# Designing a minibinder for a Sphingomonadales copper-binding protein

The target is a copper-binding protein from Sphingomonadales, and the sequence used may be only one domain of it.

Target sequence: MNSLFKSSIPLAATLFVLSACNDSQTAPEADATATNSAIDGMDETQAAPAIVKAKSTGTITAIDTTAGTVTLDHAAIPEVEWPAMTMGFAADPALLDDVQVGDKVAFDVEITGSSGKVTAITKQ

Starting design, a 93-residue minibinder: SLEYEAEKDGLRMRLMYDPNTGWMPFMFSKDGKSVGNSFPVNGETARLIMEEMRELFENGLTAKELRRVLRKYFPKNVDIFRKFVARFERLLQ

Predicted starting complex, target first:
Amino acid sequence: MNSLFKSSIPLAATLFVLSACNDSQTAPEADATATNSAIDGMDETQAAPAIVKAKSTGTITAIDTTAGTVTLDHAAIPEVEWPAMTMGFAADPALLDDVQVGDKVAFDVEITGSSGKVTAITKQ
Amino acid sequence: SLEYEAEKDGLRMRLMYDPNTGWMPFMFSKDGKSVGNSFPVNGETARLIMEEMRELFENGLTAKELRRVLRKYFPKNVDIFRKFVARFERLLQ
């Protein structure tokens, strides 16, 4: 048990194994309808990673209004098991109007997989 | 965006890359402790790092190997990654 299988190959390939033994079947869908509904019932509702909402604090080390990003030396974000580190986040430039490099801030962030978007930022 | 996450012998590795920001965090955890460091890099280099680190991790990543990869791709950041590698080495103990 365990996350050793996080990158484990989807069982979909095993499903196609069934086609290997009797390829003359005109109905590859073989009522194995399980394929089109059961197999993906757990995955098809979730094509994208879940959005995790979190709050953290940090010091602004860079602002790029052209790219719409802010770089933060931030405290750990335990909701996604991110340690403290310096990282860039997406941010609408309007959120950055009242902050500058060197400011200590509290911020709200939405994290999706490898990407984070700052949704609120408050100078401290 | 690029993501790789795997666990072996209680050590968890997460590598991520967001092309919109250009940052690639390296994150490790074991026994309830975590260490991480992030580096700016372009997408092609991020892909090369991801593949090299995946292979090393699957074969039992060591602190020496982590340092070798960081020196290869971030040769001007020695002070930064030296401290990160030391924290990683303590995590393995």
């Amino acid at each position: 048990m365990n996350s050793l299988f996080k990158s484990s190959i989807p069982l979909a390939a095993t499903l196609f194994v069934l086609s290997a033994c009797n390829d003359s079947q005109t109905a590859p869908e073989a009522d194995a309808t399980a394929t089109n509904s059961a197999i993906d019932g757990m995955d098809e509702t979730q094509a994208a990673p879940a959005i995790v909402k979190a709050k953290s604090t940090g010091t602004i080390t860079a602002i790029d209004t052209t790219a719409g990003t802010v770089t933060l030396d931030h405290a750990a974000i335990p909701e996604v098991e991110w340690p403290a580190m310096t990282m860039g986040f997406a941010a609408d430039p309007a959120l950055l109007d009242d902050v500058q490099v060197g400011d200590k801030v509290a911020f709200d962030v939405e994290i999706t997989g490898s990407s984070g978007k700052v949704t609120a930022i408050t100078k401290q | 965006s690029l993501e790789y996450e795997a666990e072996k012998d209680g050590l968890r590795m997460r590598l991520m890359y967001d092309p919109n920001t250009g940052w690639m965090p390296f994150m490790f955890s074991k026994d309830g402790k975590s260490v991480g460091n992030s580096f700016p890099v372009n997408g092609e280099t991020a892909r090369l790092i991801m593949e090299e680190m995946r292979e090393l991790f699957e074969n039992g990543l060591t602190a020496k190997e982590l340092r070798r990869v960081l020196r290869k791709y971030f040769p001007k950041n020695v002070d930064i990654f030296r401290k990160f590698v030391a924290r990683f080495e303590r995590l393995l103990q």

The site centres on a target loop from Val80 to Ala84 and the strand that follows, Met85 to Ala90, with Gly113, Ser114 and Ser115 nearby. It offers both hydrophobic side chains and backbone groups that can form hydrogen bonds, and the binder meets it mainly with its own strands.

All structures and binding outcomes here are computed, not measured. Each mutant is made from the best design so far, called the reference, and compared with it.

1. The first mutant combines E3Y, R14D and G36V, all in binder strands. Glu3 rests against target Gly113, Arg14 hydrogen-bonds to the backbone of target Val80, and Gly36 grazes target Pro83 and Ala84. With the starting design as the baseline, these substitutions sharply lower predicted affinity. No reliable bound arrangement emerges. Aspartate cannot replace arginine as a hydrogen-bond donor and may repel target Glu81, though any of the three could be responsible.

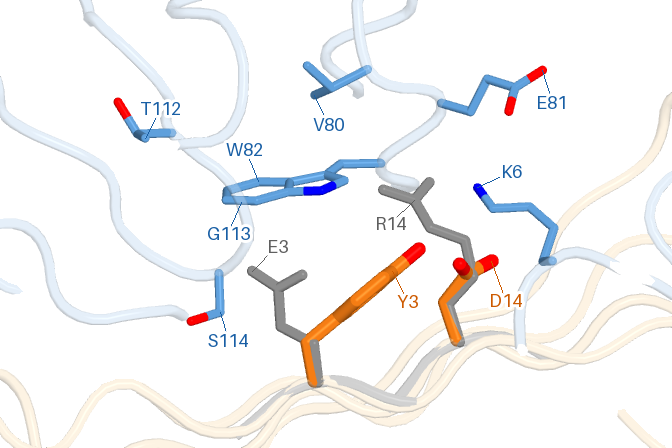
E3Y and R14D overlaid on the earlier pose near target Val80, Glu81 and Gly113, with old side chains gray, new ones orange and target residues blue. These views use one predicted model apiece and draw its polar contacts as dashes; a bond that most other predictions lack is treated as absent in the text.

2. Next come L2V and E5R. Loop residue Leu2 brushes target Ser114, and Glu5, in the first strand, has no lasting contact. If these go ahead, the reference is predicted to remain by far the better binder. The mutant cannot be placed with confidence, which such sparse contacts do not explain.

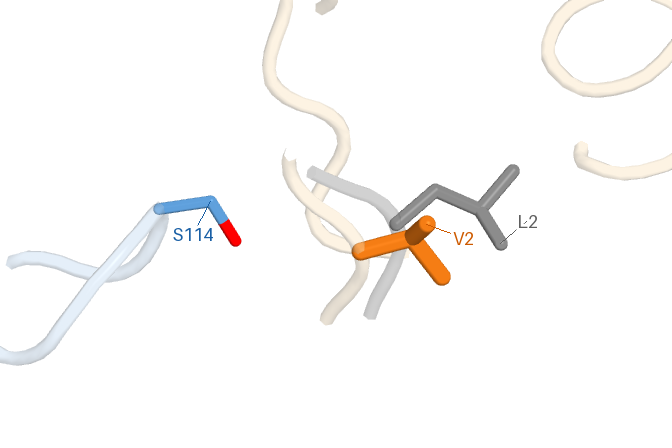
L2V overlaid on the earlier pose beside target Ser114.

3. This mutant carries S34G and S38A in the fourth strand and E51R in the first helix. Ser34 skims target Pro83, Ser38 skims target Met85 and Thr86, and Glu51 has no regular partner. The predicted effect on binding is an improvement, and the mutant becomes the reference. In a shifted pose, Ala38 sits against target Met87, Arg51 forms a salt bridge with target Asp40, and binder Met50 meets target Met42. Both the nonpolar packing and the charge pair plausibly help.

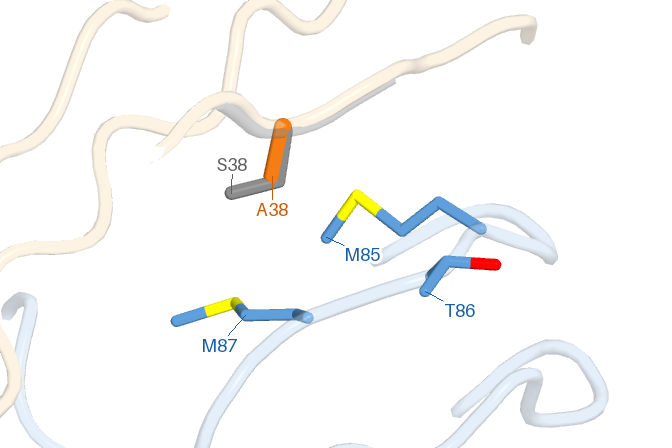
S38A beside target Met85, Thr86 and Met87, with the old binder overlaid on the new pose.

4. M16V and V35L alter the second and fourth strands. Met16 lies against target Trp82, Gly113 and Ser114, while Val35 just reaches target Pro83. Relative to the reference, the pair greatly lowers predicted affinity. No dependable pose results, perhaps because short, branched valine cannot span the surface that flexible methionine covers.

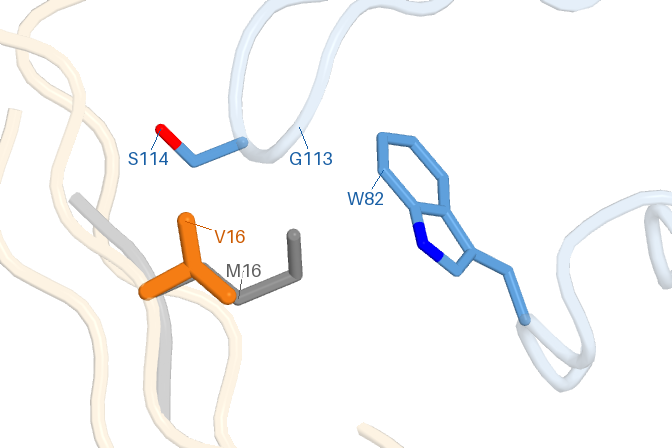
M16V overlaid on the earlier pose near target Trp82, Gly113 and Ser114.

5. R12K, R14I and N37S all fall in strands. Arg12 forms a salt bridge with target Glu81, Arg14 hydrogen-bonds to the backbone of target Val80 and Glu81, and Asn37 grazes target Met85. If they are made, the reference is expected to stay the better binder. Lys12 keeps the bridge, but Ile14 loses contact, the pose shifts, and binder Asp18 loses its hydrogen bond to target Ser115. The likeliest cause is that isoleucine's side chain cannot donate hydrogen bonds.

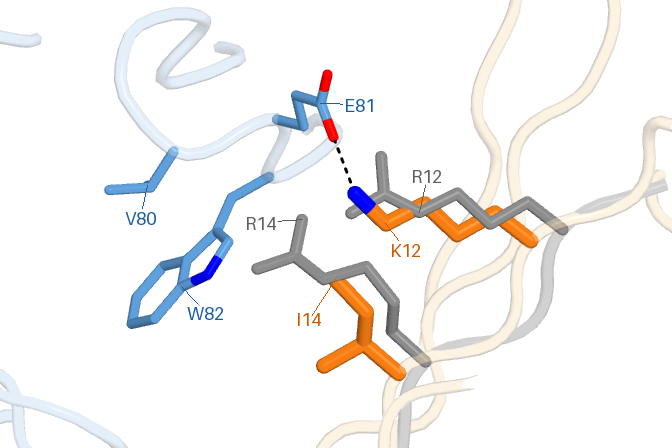
R14I and R12K beside target Val80, Glu81 and Trp82.

6. N37S returns with L48I and R54N in the first helix. Asn37 lightly touches target Met85, Leu48 has no stable contact, and Arg54 brushes target Asp40 and Met42. The computed effect is an improvement, and all three are carried forward. Ser37 still grazes target Met85, Ile48 stays off the interface, and Asn54 just reaches target Ala38. These contacts do not account for the gain.

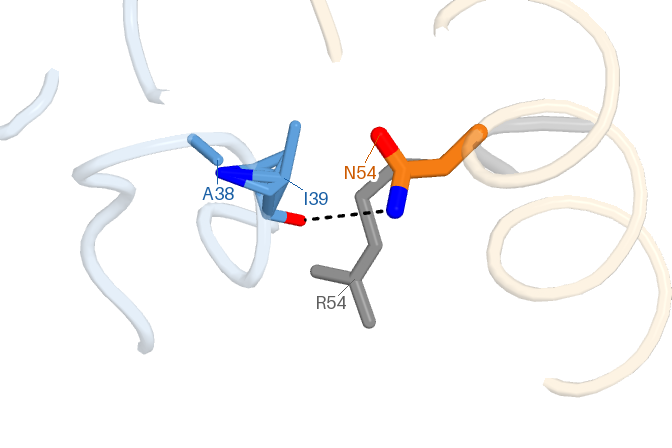
R54N near target Ala38 and Ile39, with the old binder overlaid on the new pose.

7. K8R, T21L and N42S follow. Of the old residues, only loop residue Thr21 has a steady partner, target Ala90. Against the reference, the set lowers predicted affinity steeply. The bound arrangement is uncertain, so crowding by the larger leucine cannot be distinguished from indirect effects of the other substitutions.

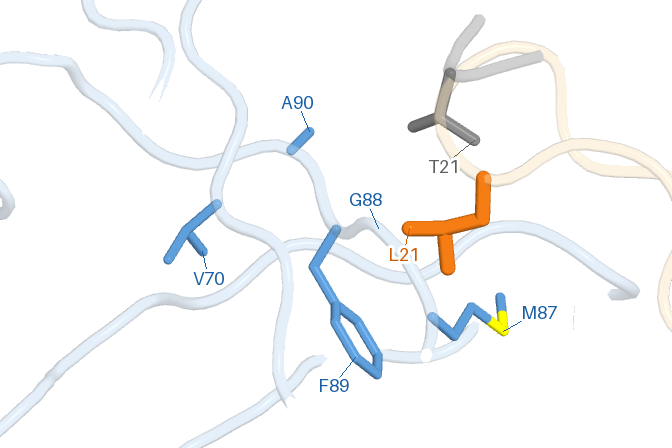
T21L overlaid on the earlier pose near target Gly88, Phe89 and Ala90.

8. This mutant joins E5V, Y17F and N42S. Tyr17, in the second strand, makes a backbone hydrogen bond to target Ser114, while Glu5 and Asn42 have no regular partners. Should these go ahead, the reference is predicted to bind much better than the mutant. The pose shifts and Val5 pairs with the backbone of target Gly41, but Phe17 only grazes target Ser114 and binder Pro25 leaves target Met85 and Met87. New contacts around target Gly113 to Ser115 apparently cannot repay that lost packing.

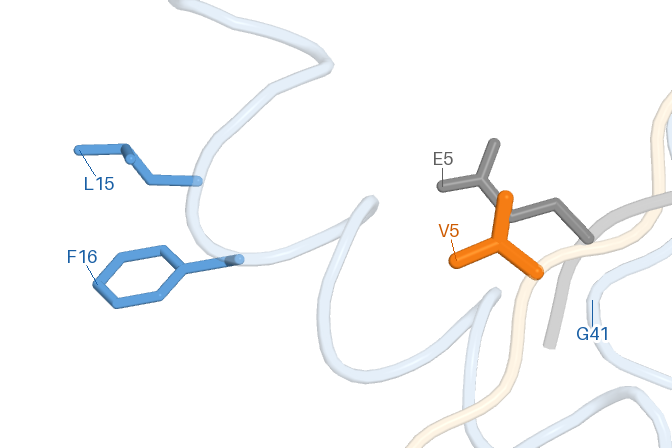
E5V with target Leu15, Phe16 and Gly41.

9. Y17F now comes with E44R and E58R. Tyr17 has its backbone bond to target Ser114, and neither glutamate, both in the first helix, engages the target. The modelled effect on binding is a reduction. The arginines find no partner and the pose shifts, with binder Glu5 gaining a backbone bond to target Gly41. Phe17 again loses the bond to target Ser114, so tyrosine's hydroxyl may help position this strand indirectly.

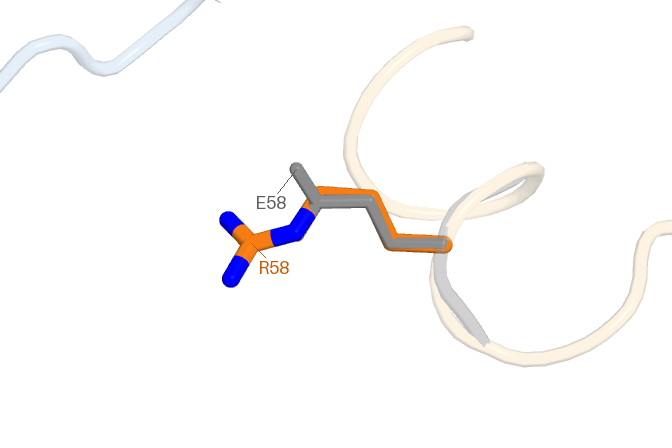
E58R, with the old binder overlaid on the new pose and no target residue close enough to draw.

10. E5V, T21L and P25L are combined. Glu5 has no lasting contact, Thr21 rests on target Ala90, and Pro25, in the third strand, lies on target Met85 and Met87. With the reference as the baseline, predicted affinity drops greatly. No trustworthy pose emerges. Two larger side chains flanking bulky binder Trp23 might overcrowd this face.

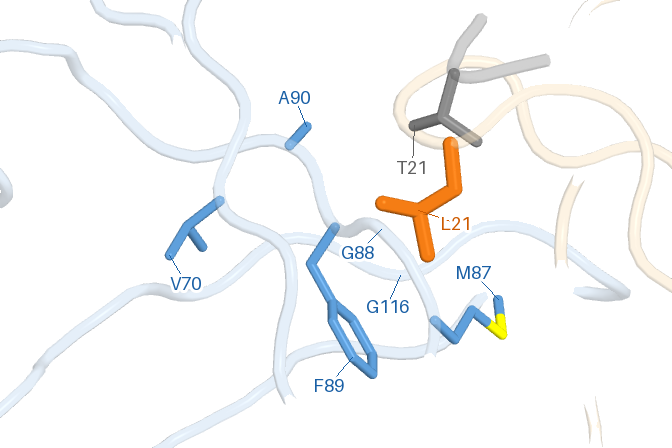
T21L overlaid on the earlier pose near target Met87, Phe89 and Ala90.

11. W23Q is tried with E44R and N59R. Trp23, in the third strand, covers target Thr71, Met87 and Gly88, while helix residues Glu44 and Asn59 lack steady contacts. If these go ahead, the reference is predicted to be roughly matched, so it stays. Gln23 touches target Met87 and Gly88 and hydrogen-bonds to the latter's backbone. In the shifted pose, binder Gly36 and Ala38 pair with the backbone of target Ala84 and Thr86, and binder Lys83 forms a salt bridge with target Asp73. Lost bonds to target Val80 and Ser114 may cancel these gains.

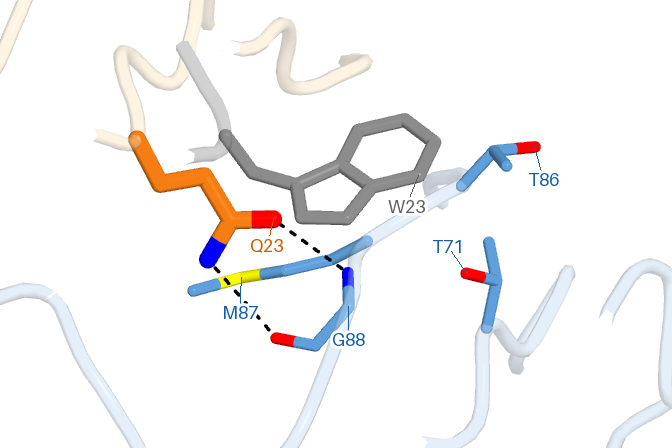
W23Q beside target Thr71, Thr86, Met87 and Gly88.

12. T21L and W23Q now appear together. Thr21 contacts target Ala90, and Trp23 spans target Thr71, Met87 and Gly88. The predicted effect is a large improvement, giving a new reference. Leu21 lies against target Phe89, Gln23 bonds to the backbone of target Gly88, and binder Ala38 and Arg87 bond to the backbone of target Thr86 and Ala84, respectively. Since both earlier Leu21 mutants retain Trp23, the slimmer glutamine may be what lets leucine fit, although their other substitutions cloud the comparison.

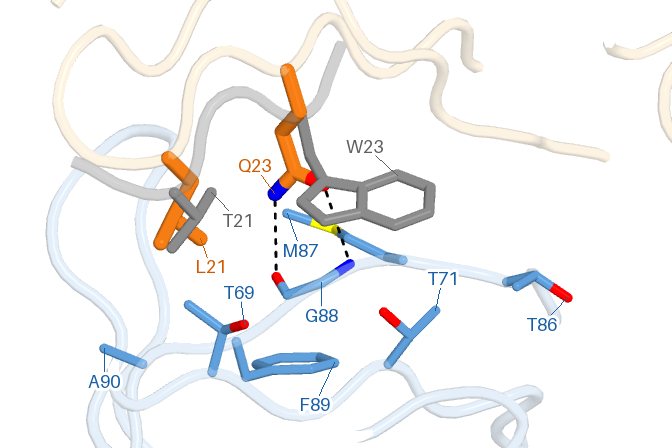
W23Q and T21L near target Gly88, Phe89 and Ala90.

13. P25L is paired with E44R. Pro25 now touches only target Met87, and Glu44 has no partner. Relative to the reference, the pair raises predicted affinity, and both are kept. Leu25 reaches target Trp82, Met85 and Met87, binder Asn20 gains a hydrogen bond to target Ser115, and binder Leu21 meets target Thr69. Arg44 stays unengaged, so fuller hydrophobic packing is the likely cause. The contrast with mutant 10 suggests that this leucine depends on its neighbours.

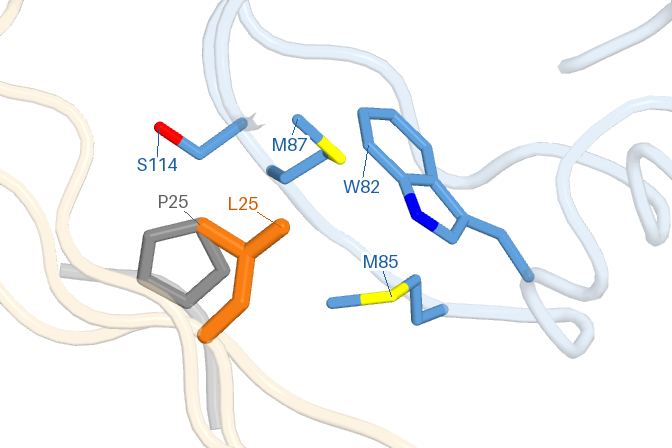
P25L among target Trp82, Met85, Met87 and Ser114.

14. E5V comes with R67E in the second helix. Glu5 now pairs backbone to backbone with target Gly41, and Arg67 is off the interface. If both are made, the mutant is expected to bind about as well as the reference, which is retained. Val5 keeps the bond, plausibly because it needs no particular side chain, and Glu67 finds no partner.

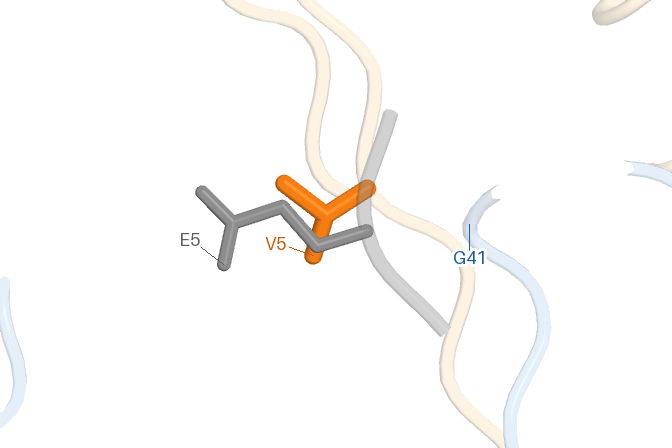
E5V beside target Gly41.

15. Next are E3Y, Y4N and Q23N. In the first strand, Glu3 pairs with the backbone of target Asp43 despite their like charges, and Tyr4 lies on target Ile39, Gly41 and Met42. Gln23 bonds to target Gly88. The computed effect on binding is a large reduction. No pose is convincing, and the asparagines may be too small to replace tyrosine's packing or glutamine's reach.

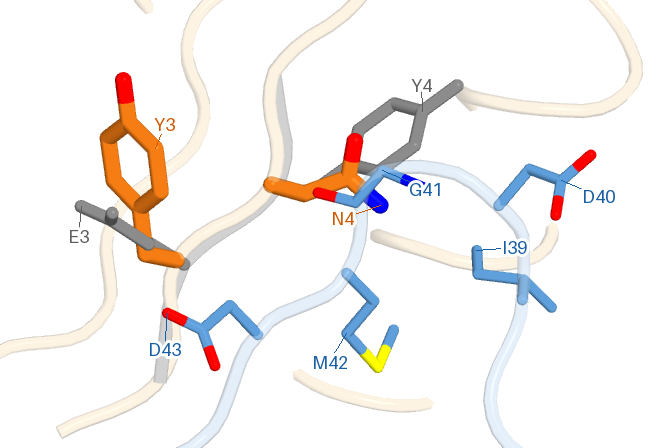
Y4N and E3Y overlaid on the earlier pose along target Ile39 to Asp43.

16. Q23N and L25M both alter the third strand. Gln23 bonds to target Gly88, and Leu25 nestles among target Trp82, Met85 and Met87. Against the reference, they sharply lower predicted affinity. Asn23 bonds instead to the backbone of target Ser114, Met25 trades target Met87 for Ser114, and binder Tyr17 and Asn20 lose their hydrogen bonds. Drawing both side chains away from target Met87 and Gly88 probably loosens the fit.

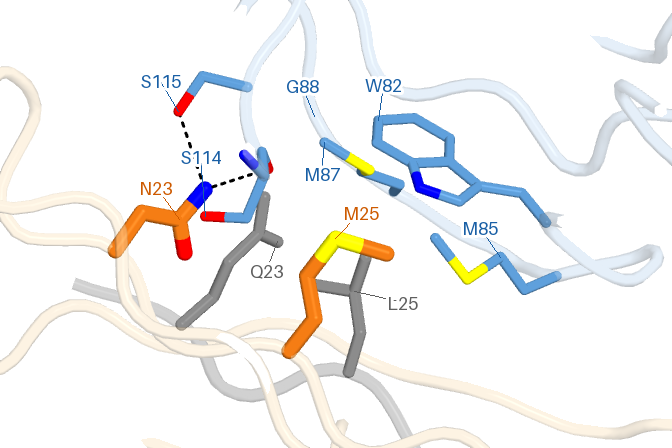
L25M and Q23N near target Trp82, Met87, Gly88 and Ser114.

17. This mutant has L2V, E3N and R12L. Leu2 now rests on target Met42 and Glu44, Glu3 pairs with target Asp43, and Arg12 only brushes target Glu81. If these go ahead, the reference is predicted to be about equalled, and it stays. In a shifted pose, all three positions lose contact, as does much of the binder's N-terminal segment, while binder Arg14 gains a bond to the backbone of target Glu81. The lost contacts seem either minor or replaceable.

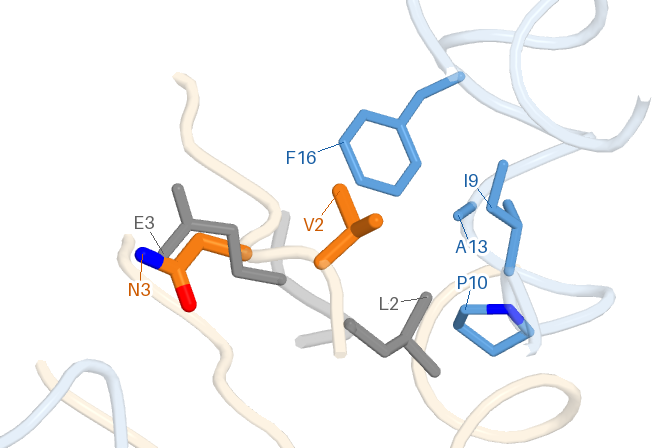
L2V and E3N near target Ile9, Pro10, Ala13 and Phe16, with the old binder overlaid on the new pose.

18. M24L, K64R and I80Q sit in the third strand, second helix and third helix, and none of the old residues steadily touches the target. The predicted effect is an improvement, and the mutant becomes the reference. Of the three, only Gln80 makes contact, against target Thr86. Binder Gly36 also pairs with the backbone of target Ala84, and binder Arg87 forms a salt bridge with target Asp73. Engaging the third helix may help, though no substitution is tested alone.

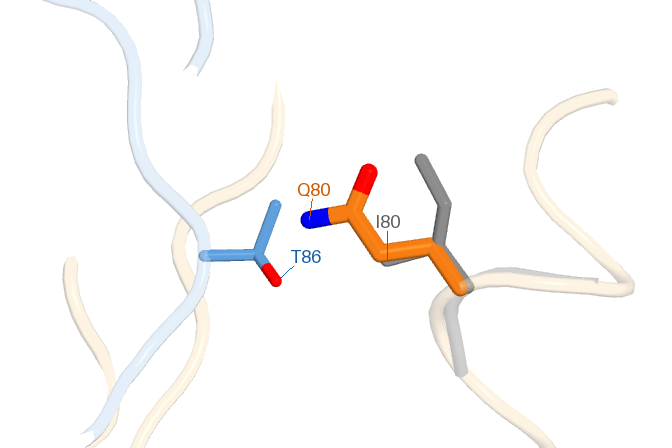
I80Q beside target Thr86, with the old binder overlaid on the new pose.

19. S1A, N20W and G36Y are combined. In loops, Ser1 makes a backbone hydrogen bond to target Thr45 and Asn20 bonds to target Ser115, while strand residue Gly36 pairs with target Ala84. With the reference as the baseline, the set greatly lowers predicted affinity. The complex cannot be modelled confidently, possibly because large rings obstruct places where the chains approach closely.

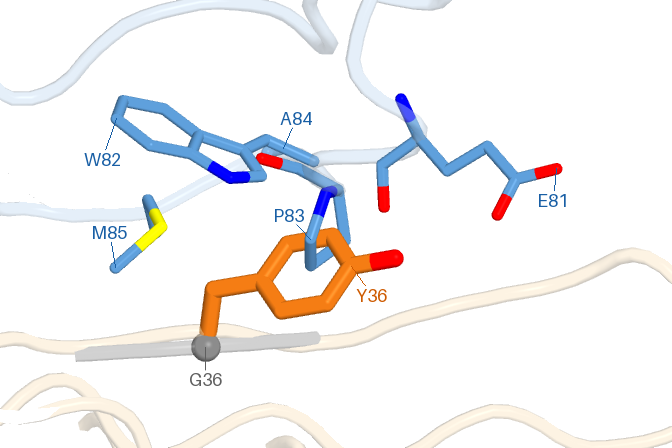
G36Y overlaid on the earlier pose along target Glu81 to Met85.

The best design overall is mutant 18, which has a confidently modelled interface and is predicted to bind far better than the start. It carries T21L, W23Q, M24L, P25L, S34G, N37S, S38A, E44R, L48I, E51R, R54N, K64R and I80Q.

Final sequence: SLEYEAEKDGLRMRLMYDPNLGQLLFMFSKDGKGVGSAFPVNGRTARIIMREMNELFENGLTARELRRVLRKYFPKNVDQFRKFVARFERLLQ

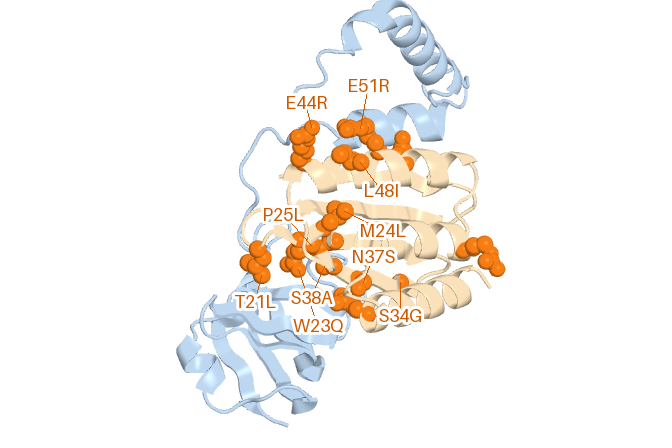
The final complex, with the target pale blue, the binder pale orange and side chains that differ from the start as orange spheres.

The predictions favor a hydrophobic binder face over the target's aromatic and methionine residues. Binder Leu25 and Met27 together cover target Trp82, Pro83, Met85 and Met87. Binder Leu21 lies on target Phe89 and appears to work in partnership with Gln23, which is long enough to hydrogen-bond to the backbone of target Gly88.

Around this core, they favor small binder residues, Gly36 and Ala38, where the backbone pairs with target Ala84 and Thr86, and a long hydrogen-bond donor, Arg14, facing target Val80. Binder Met16, Tyr17, Asp18 and Asn20 hold target Ser114 and Ser115, while binder Gln80 and Arg87 reach target Thr86 and Asp73.

They disfavor shorter side chains at binder positions 4, 14 and 16, phenylalanine at 17, asparagine at 23 and bulk at 20 or 36. Each of these warnings comes from mutants with several substitutions, and as Leu21 and Leu25 show, a residue's predicted value can change with its neighbours.